Biochemist: The target is a DUF1330 domain-containing protein from Pseudomonadota: MYVMLTQKLSKGFKSWKAMAEANADKIKGFNGKILYAGSHAEDDNSMVVIMHYESKEGLMAFKNDEELTKARQEAGALTETTVLTILSDDALMDFPS

The starting design is a 63-residue minibinder: QPSPKLIKLLQGILASMMNDPNLSPAKRKAAKKALKKLTEKEEQGEVDEEDEEAAFRFILKFF

This is the structural model for those sequences.
């Protein structure tokens, strides 16, 4: 399932990006993949992430992981500002390729 | 049919939310109520896919 996450940051996108890269093995372990992550061009503290998880279990395991939650918060993720939206399975990506 | 693995994860997340100082008192109270409902249905052997989806949707709303 495709998932859009929007979130406010306190330390800018570079800090969040470094945290995500450092936790790649955990994301893979939840059967997750980041398809896009970036900040607003006019606000480096407004982030958008598009993800894919193979199951609801993987997404909930991501949410429930205390170590990853602490890492995200330390990197500046304001987790209370998260808005998560389930996207349709019918998607157009990397087009035209 | 509901997934026992997913039900356990949903319960763990709801328990964390009810104790999360970054959530409002209203959201913490709602998480506590959702956890109690889901756990009572599980203990009675009455949890179904509708209960699973409701807990999942609640968590997504207050993610």
């Amino acid at each position: 399932m495709y998932v859009m996450l929007t979130q406010k940051l306190s330390k800018g996108f570079k800090s969040w990006k470094a945290m995500a890269e450092a936790n790649a093995d955990k994301i893979k372990g939840f059967n997750g993949k980041i398809l896009y992550a970036g900040s607003h061009a006019e606000d480096d503290n407004s982030m958008v992430v598009i993800m894919h998880y193979e199951s609801k279990e993987g997404l909930m395991a991501f949410k429930n992981d205390e170590e990853l939650t602490k890492a995200r918060q330390e990197a500046g993720a304001l987790t209370e500002t998260t808005v998560l939206t389930i996207l349709s399975d019918d998607a157009l990506m990397d087009f035209p390729s | 049919q509901p997934s026992p693995k997913l039900i356990k994860l949903l319960q763990g997340i709801l328990a964390s939310m009810m104790n999360d100082p970054n959530l409002s008192p209203a959201k913490r109270k709602a998480a506590k109520k959702a956890l109690k409902k889901l756990t009572e249905k599980e203990e009675q052997g009455e949890v179904d896919e509708e209960d699973e989806e409701a807990a999942f949707r609640f968590i997504l709303k207050f993610f």

Where do they meet?

Structural biologist: Binder helices 1 and 3 lie against the target's helical stretch from Lys56 to Asn64. The binder's Leu6, Leu9, Leu10, Ile13, Phe56 and Ile59 gather around target Met60, while its C-terminal end reaches the target's strand residues Leu84 and Ile86. All structures and outcomes here are computed, not measured experimentally.

Biochemist: What does Leu60His do to the binder?

Structural biologist: Leu60, on helix 3, rests against target Leu84 and Ile86. With histidine, predicted binding is far weaker. No reliable pose emerges, and a polar ring probably suits those aliphatic side chains poorly.

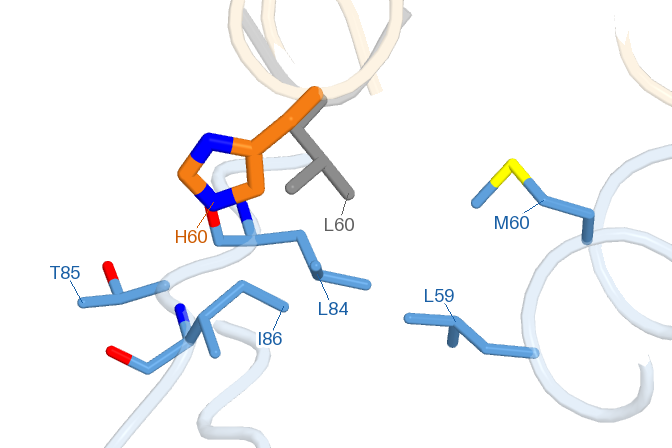
Leu60His is shown with the old side chain gray, the new one orange, and target residues, including Leu84 and Ile86, blue. Dashes in these pictures mark polar contacts in a single prediction; the discussion ignores those that don't recur across predictions.

Biochemist: And Lys5Glu?

Structural biologist: Lys5, on helix 1, lies against target Glu57. Predicted binding is essentially unchanged, so the starting design remains the incumbent, the best so far. Glutamate makes no lasting target contact, which suggests that the lysine's contact contributes little.

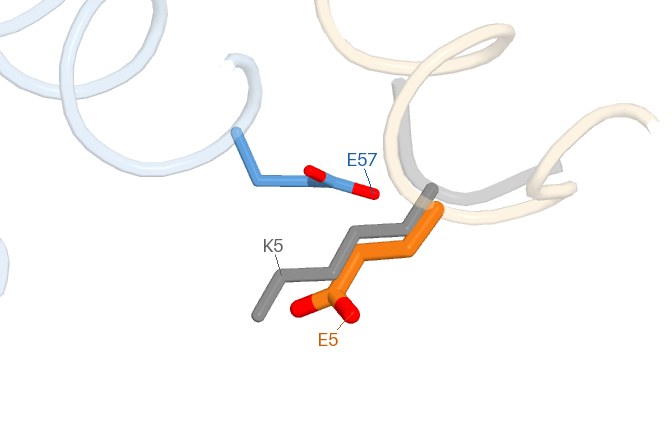
Lys5Glu is shown with target Glu57.

Biochemist: What about Phe56Ile/Phe63Gln?

Structural biologist: Phe56, on helix 3, contacts target Lys56, Leu59 and Met60. The terminal Phe63 meets target Phe62, Lys63 and Leu84, with a backbone hydrogen bond to Lys63. This variant is predicted to bind much worse. It cannot be placed with confidence, plausibly because two broad hydrophobic surfaces are gone, though their effects cannot be separated here.

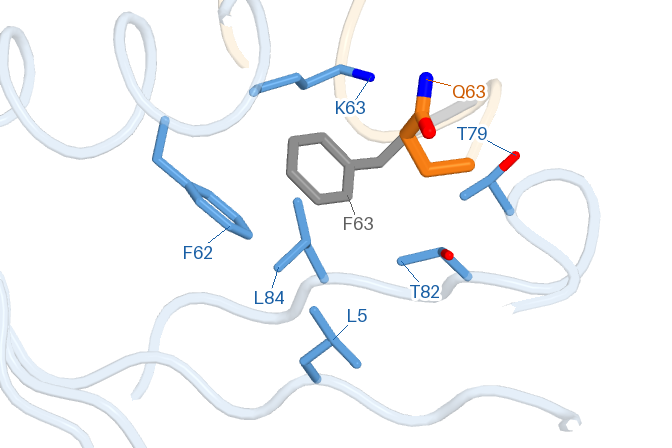
Phe63Gln is shown among target residues including Phe62, Lys63 and Leu84.

Biochemist: How does Gly12Gln fare?

Structural biologist: Gly12, on helix 1, only grazes target Asn64. The substitution is predicted to stabilize the complex, and this variant becomes the incumbent. Glutamine hydrogen-bonds to Asn64 and may also steady the helix, since glycine is a poor helix former. Elsewhere, binder Phe62 gains a backbone hydrogen bond to target Lys63, and binder Phe63 reaches target Leu5.

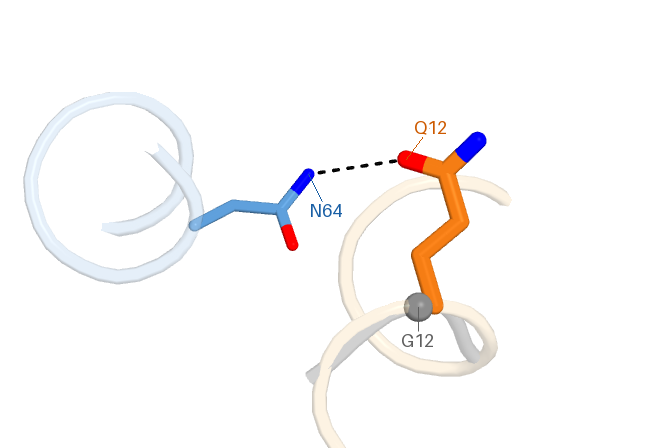
Gly12Gln is shown with target Asn64.

Biochemist: What does Leu60His do with Gln12 in place?

Structural biologist: Leu60 still sits on target Leu84 and Ile86. The variant is predicted to bind worse than the incumbent. This time there is a pose, in which histidine keeps Ile86 but loses Leu84, supporting the idea that this patch prefers an aliphatic partner.

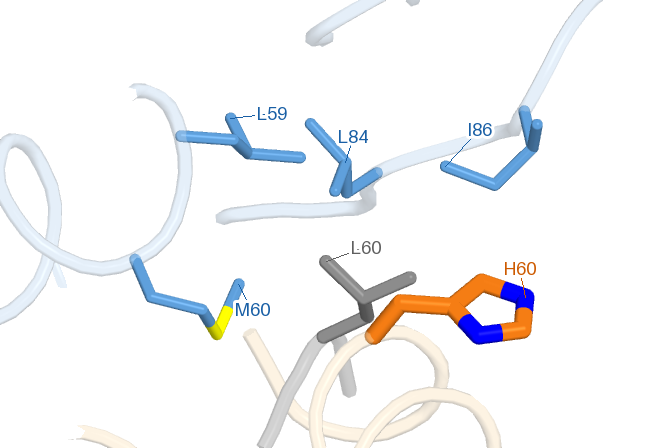
Leu60His is shown with target Leu59, Met60, Leu84 and Ile86.

Biochemist: And Ser3His/Met17Ser/Asn22Leu?

Structural biologist: Ser3, in the opening loop, hydrogen-bonds to target Glu57. Met17, on helix 1, has no persistent target contact, and loop residue Asn22 brushes target Gln73 and Glu80. Predicted binding is stronger, so all three substitutions carry forward. His3 only skims Glu57, Ser17 has no steady partner, and Leu22 lightly touches target Gln73 and Thr79. Binder Leu9 gains contact with target Ala61 and Asn64, but the contacts do not reveal which substitution helps.

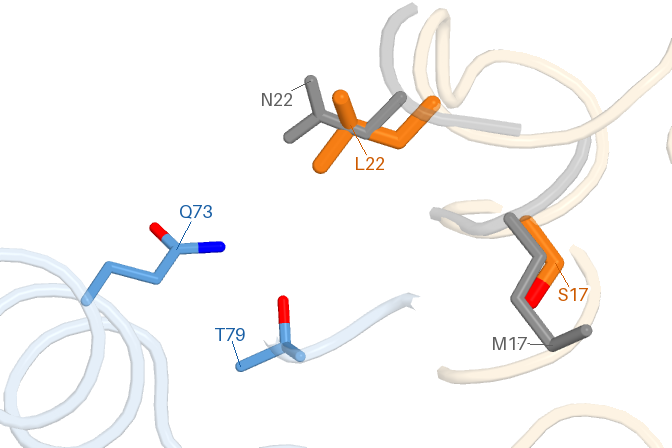
Met17Ser/Asn22Leu is shown with target Gln73 and Thr79.

Biochemist: What happens with Phe56Gly?

Structural biologist: The phenylalanine covers target Lys56, Leu59 and Met60. Replacing it is predicted to destabilize the complex severely. No dependable pose remains; glycine probably both leaves a hole in the interface and loosens helix 3.

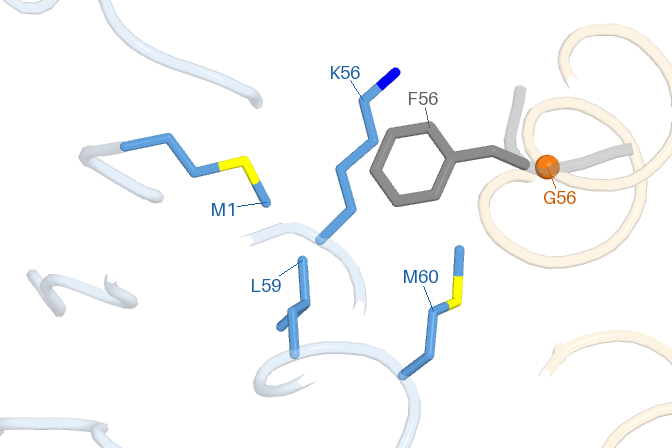
Phe56Gly is shown with target Met1, Lys56, Leu59 and Met60.

Biochemist: How about Ile13Glu?

Structural biologist: Ile13, on helix 1, nestles against target Met60, Lys63 and Asn64. Predicted binding is much weaker. Glutamate forms a salt bridge with Lys63 but loses the other two contacts, and binder Gln12 loses its hydrogen bond to Asn64. The ion pair apparently cannot repay the cost of putting a charge beside the hydrophobic patch.

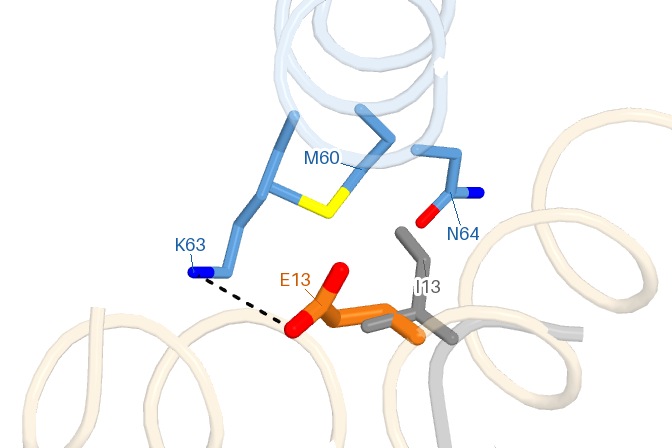
Ile13Glu is shown with target Met60, Lys63 and Asn64.

Biochemist: And Met18Lys?

Structural biologist: Met18, on helix 1, has no consistent contact with the target. The variant is predicted to bind far worse. It has no trustworthy pose, and interface contacts do not explain why. Methionine may support the binder's own fold.

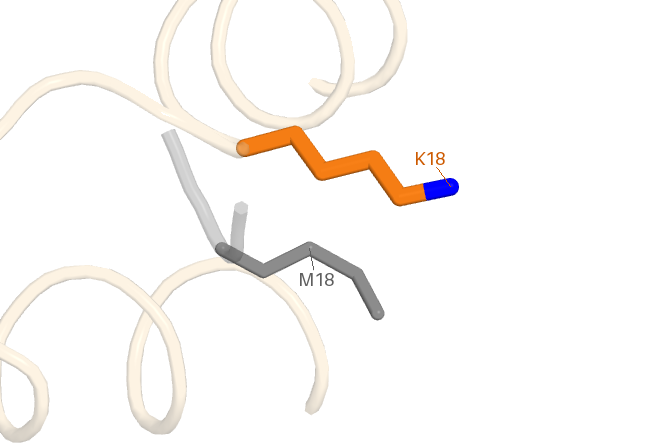
Met18Lys is shown laid onto the earlier design's pose, with no target residue close enough to draw.

Biochemist: What comes of Lys5Leu/Phe63Leu?

Structural biologist: In the incumbent, Lys5 just brushes target Glu57, while Phe63 contacts target Leu59, Met60, Phe62, Lys63 and Leu84. Predicted binding is weaker for the pair. Binder Leu5 settles against Glu57, but Leu63 retains only the backbone hydrogen bond to Lys63. Lost aromatic packing is a likely cause, although neither substitution is isolated.

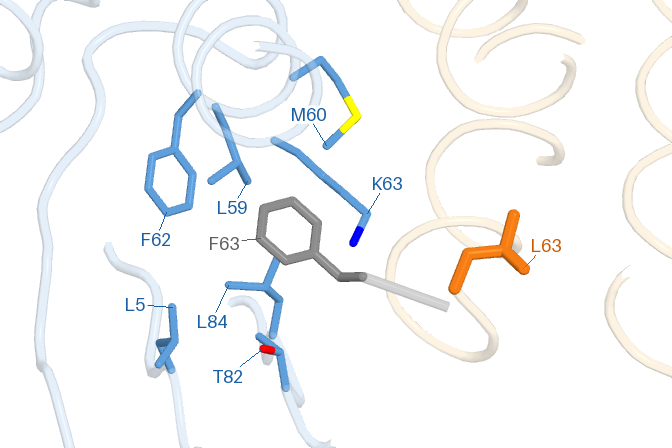
Phe63Leu is shown among target residues including Leu59, Phe62, Lys63 and Leu84.

Biochemist: What about Ile7Val/Leu14Arg?

Structural biologist: Both positions are on helix 1, and neither keeps a steady hold on the target. Together the substitutions are predicted to destabilize the complex greatly. The binder's placement becomes uncertain, so contacts offer no explanation. Trimming one hydrophobic side chain and charging another might disturb packing between the binder's helices.

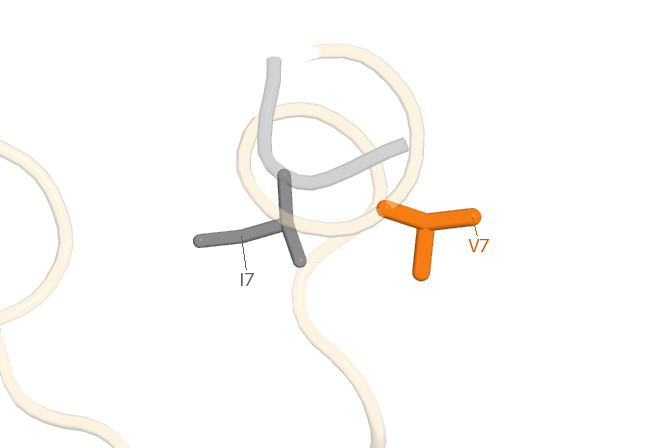
Ile7Val is shown laid onto the earlier design's pose, with no target residue near enough to draw.

Biochemist: And Ile13Trp/Phe56Trp/Ile59Phe?

Structural biologist: All three original residues touch target Met60; Ile13 also meets target Lys63 and Asn64, and Phe56 meets target Lys56 and Leu59. The variant is predicted to bind much worse. Trp56 adds target Met1 and Phe59 adds Lys63, but Trp13 keeps only Met60. Binder Leu6 loses Met60, and Leu9 loses its packing against target Ala61 and Asn64. Three larger side chains may crowd helix 1 out of its close fit.

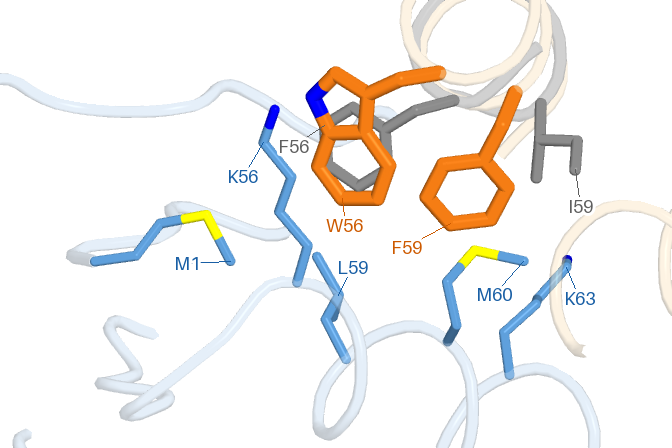
Phe56Trp/Ile59Phe is shown with target Met1, Lys56, Leu59, Met60 and Lys63.

Biochemist: How does Phe63Asp turn out?

Structural biologist: Phe63 spans the target's helix residues Leu59, Met60, Phe62 and Lys63 and its strand residue Leu84. Aspartate makes predicted binding far weaker. A salt bridge to Lys63 replaces all that packing and, as at position 13, seems a poor exchange for nonpolar contact.

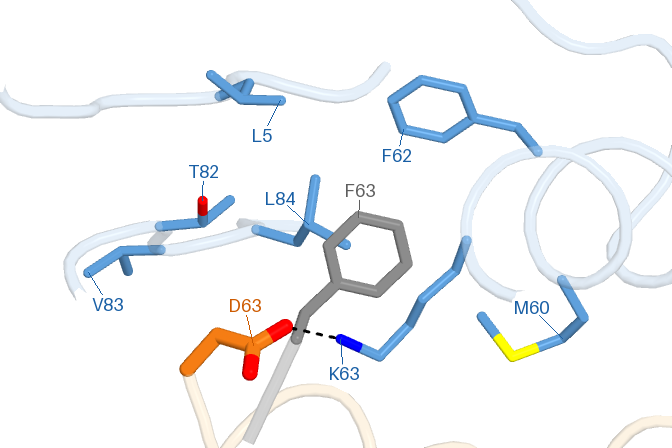
Phe63Asp is shown among target residues including Phe62, Lys63 and Leu84.

Biochemist: What about Phe62Leu in the binder?

Structural biologist: Binder Phe62, on helix 3, makes a backbone hydrogen bond to target Lys63. The substitution is predicted to destabilize the complex. Leucine hardly reaches Lys63, and neighboring Phe63 also loses its backbone bond to that residue. The ring may help position the binder's C-terminus.

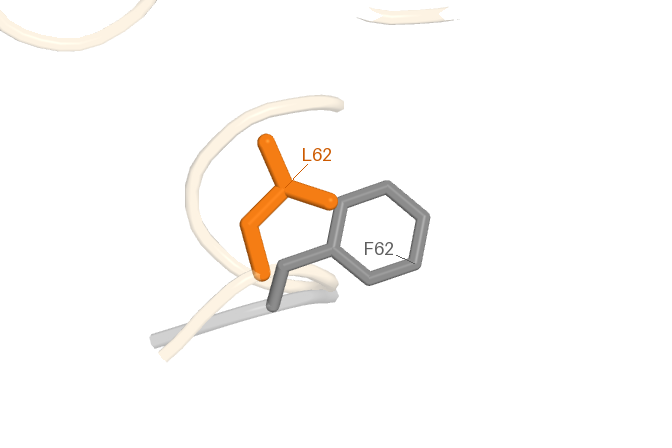
Binder Phe62Leu is shown with no target residue close enough to draw.

Biochemist: And Ile59Ser?

Structural biologist: Ile59, on helix 3, presses against target Met60. With serine, the binder is predicted to bind worse. Ser59 makes only glancing contact with Met60, and binder Gln12 loses its hydrogen bond to target Asn64. Serine is probably too small and polar to cover the methionine.

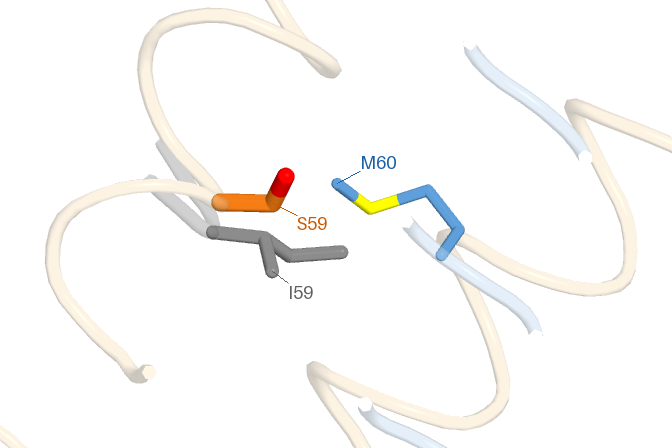
Ile59Ser is shown with target Met60.

Biochemist: What does Ile13Ala/Phe63Trp do?

Structural biologist: Ile13 contacts target Met60, Lys63 and Asn64, and Phe63 contacts target Leu59, Met60, Phe62, Lys63 and Leu84. This variant is predicted to bind better and becomes the incumbent. Trp63 gives up Met60 and the backbone bond to Lys63 but extends to target Thr82. Ala13 and binder Leu9 both gain backbone hydrogen bonds to Asn64. The larger ring may fill the space between the target's helix and strand while alanine lets helix 1 settle closer, but the credit belongs to the pair.

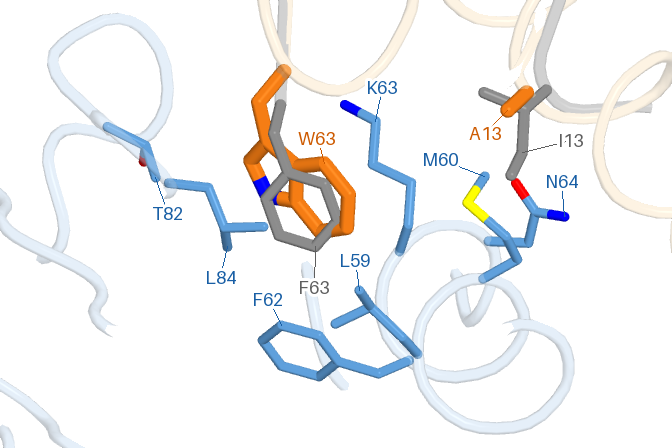
Ile13Ala/Phe63Trp is shown among target residues including Met60, Lys63, Asn64, Thr82 and Leu84.

Biochemist: And His3Ser?

Structural biologist: His3 now has no stable contact with the target. Restoring serine makes predicted binding stronger, and the substitution is kept. Ser3 hydrogen-bonds to target Glu57 again, binder Lys5 rests against that glutamate, and binder Ala13 and Ile59 gain contact with target Lys63. The small hydroxyl side chain probably anchors the start of helix 1. This also hints that the earlier triple substitution owes its gain to position 17, position 22 or both.

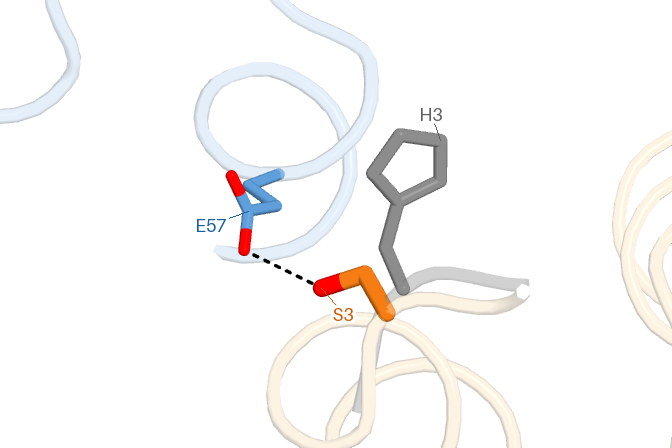
His3Ser is shown with target Glu57.

Biochemist: Which design is best overall?

Structural biologist: That very variant, with this sequence: QPSPKLIKLLQQALASSMNDPLLSPAKRKAAKKALKKLTEKEEQGEVDEEDEEAAFRFILKFW

It carries Gly12Gln/Ile13Ala/Met17Ser/Asn22Leu/Phe63Trp and is predicted to bind far better than the start. In its confidently modelled interface, binder Leu22 and Leu23 lie against target Glu80, and Trp63 makes the backbone hydrogen bond to target Lys63. Gln12's bond to target Asn64 is no longer among the steady contacts.

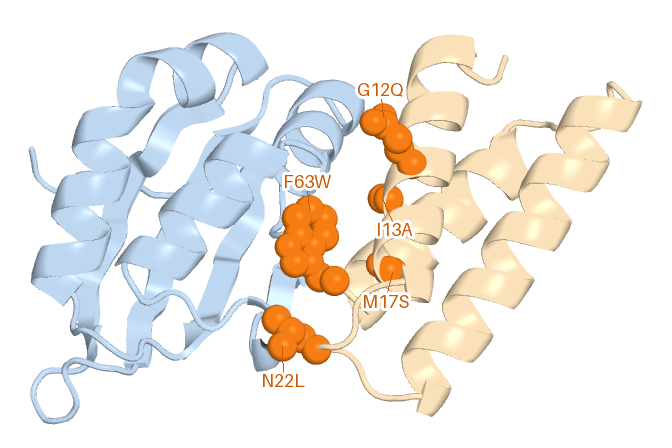
The whole final complex is shown with the target pale blue, the binder pale orange, and side chains that differ from the start as orange spheres.

Biochemist: So what does this target want from a binder?

Structural biologist: The predictions favor a fitted hydrophobic face over target Leu59, Met60, Leu84 and Ile86. On the binder, that means phenylalanine at 56, aliphatic side chains at 59 and 60, and a large aromatic at 63, with Trp63 alongside a small Ala13 the best combination tried. Around that face they favor neutral hydrogen bonds, from Ser3 to target Glu57 and from helix 1 to target Asn64, with glutamine preferred to glycine at 12. Position 5 tolerates a charge reversal.

They disfavor trading packing at 13 or 63 for a salt bridge to target Lys63, putting polar residues at 59 or 60, stripping the side chain from 56, and enlarging 13, 56 and 59 together. They also favor keeping the binder's Met18, Phe62 and the Ile7 and Leu14 pair, which pack little if at all against the target but may hold the binding face in shape.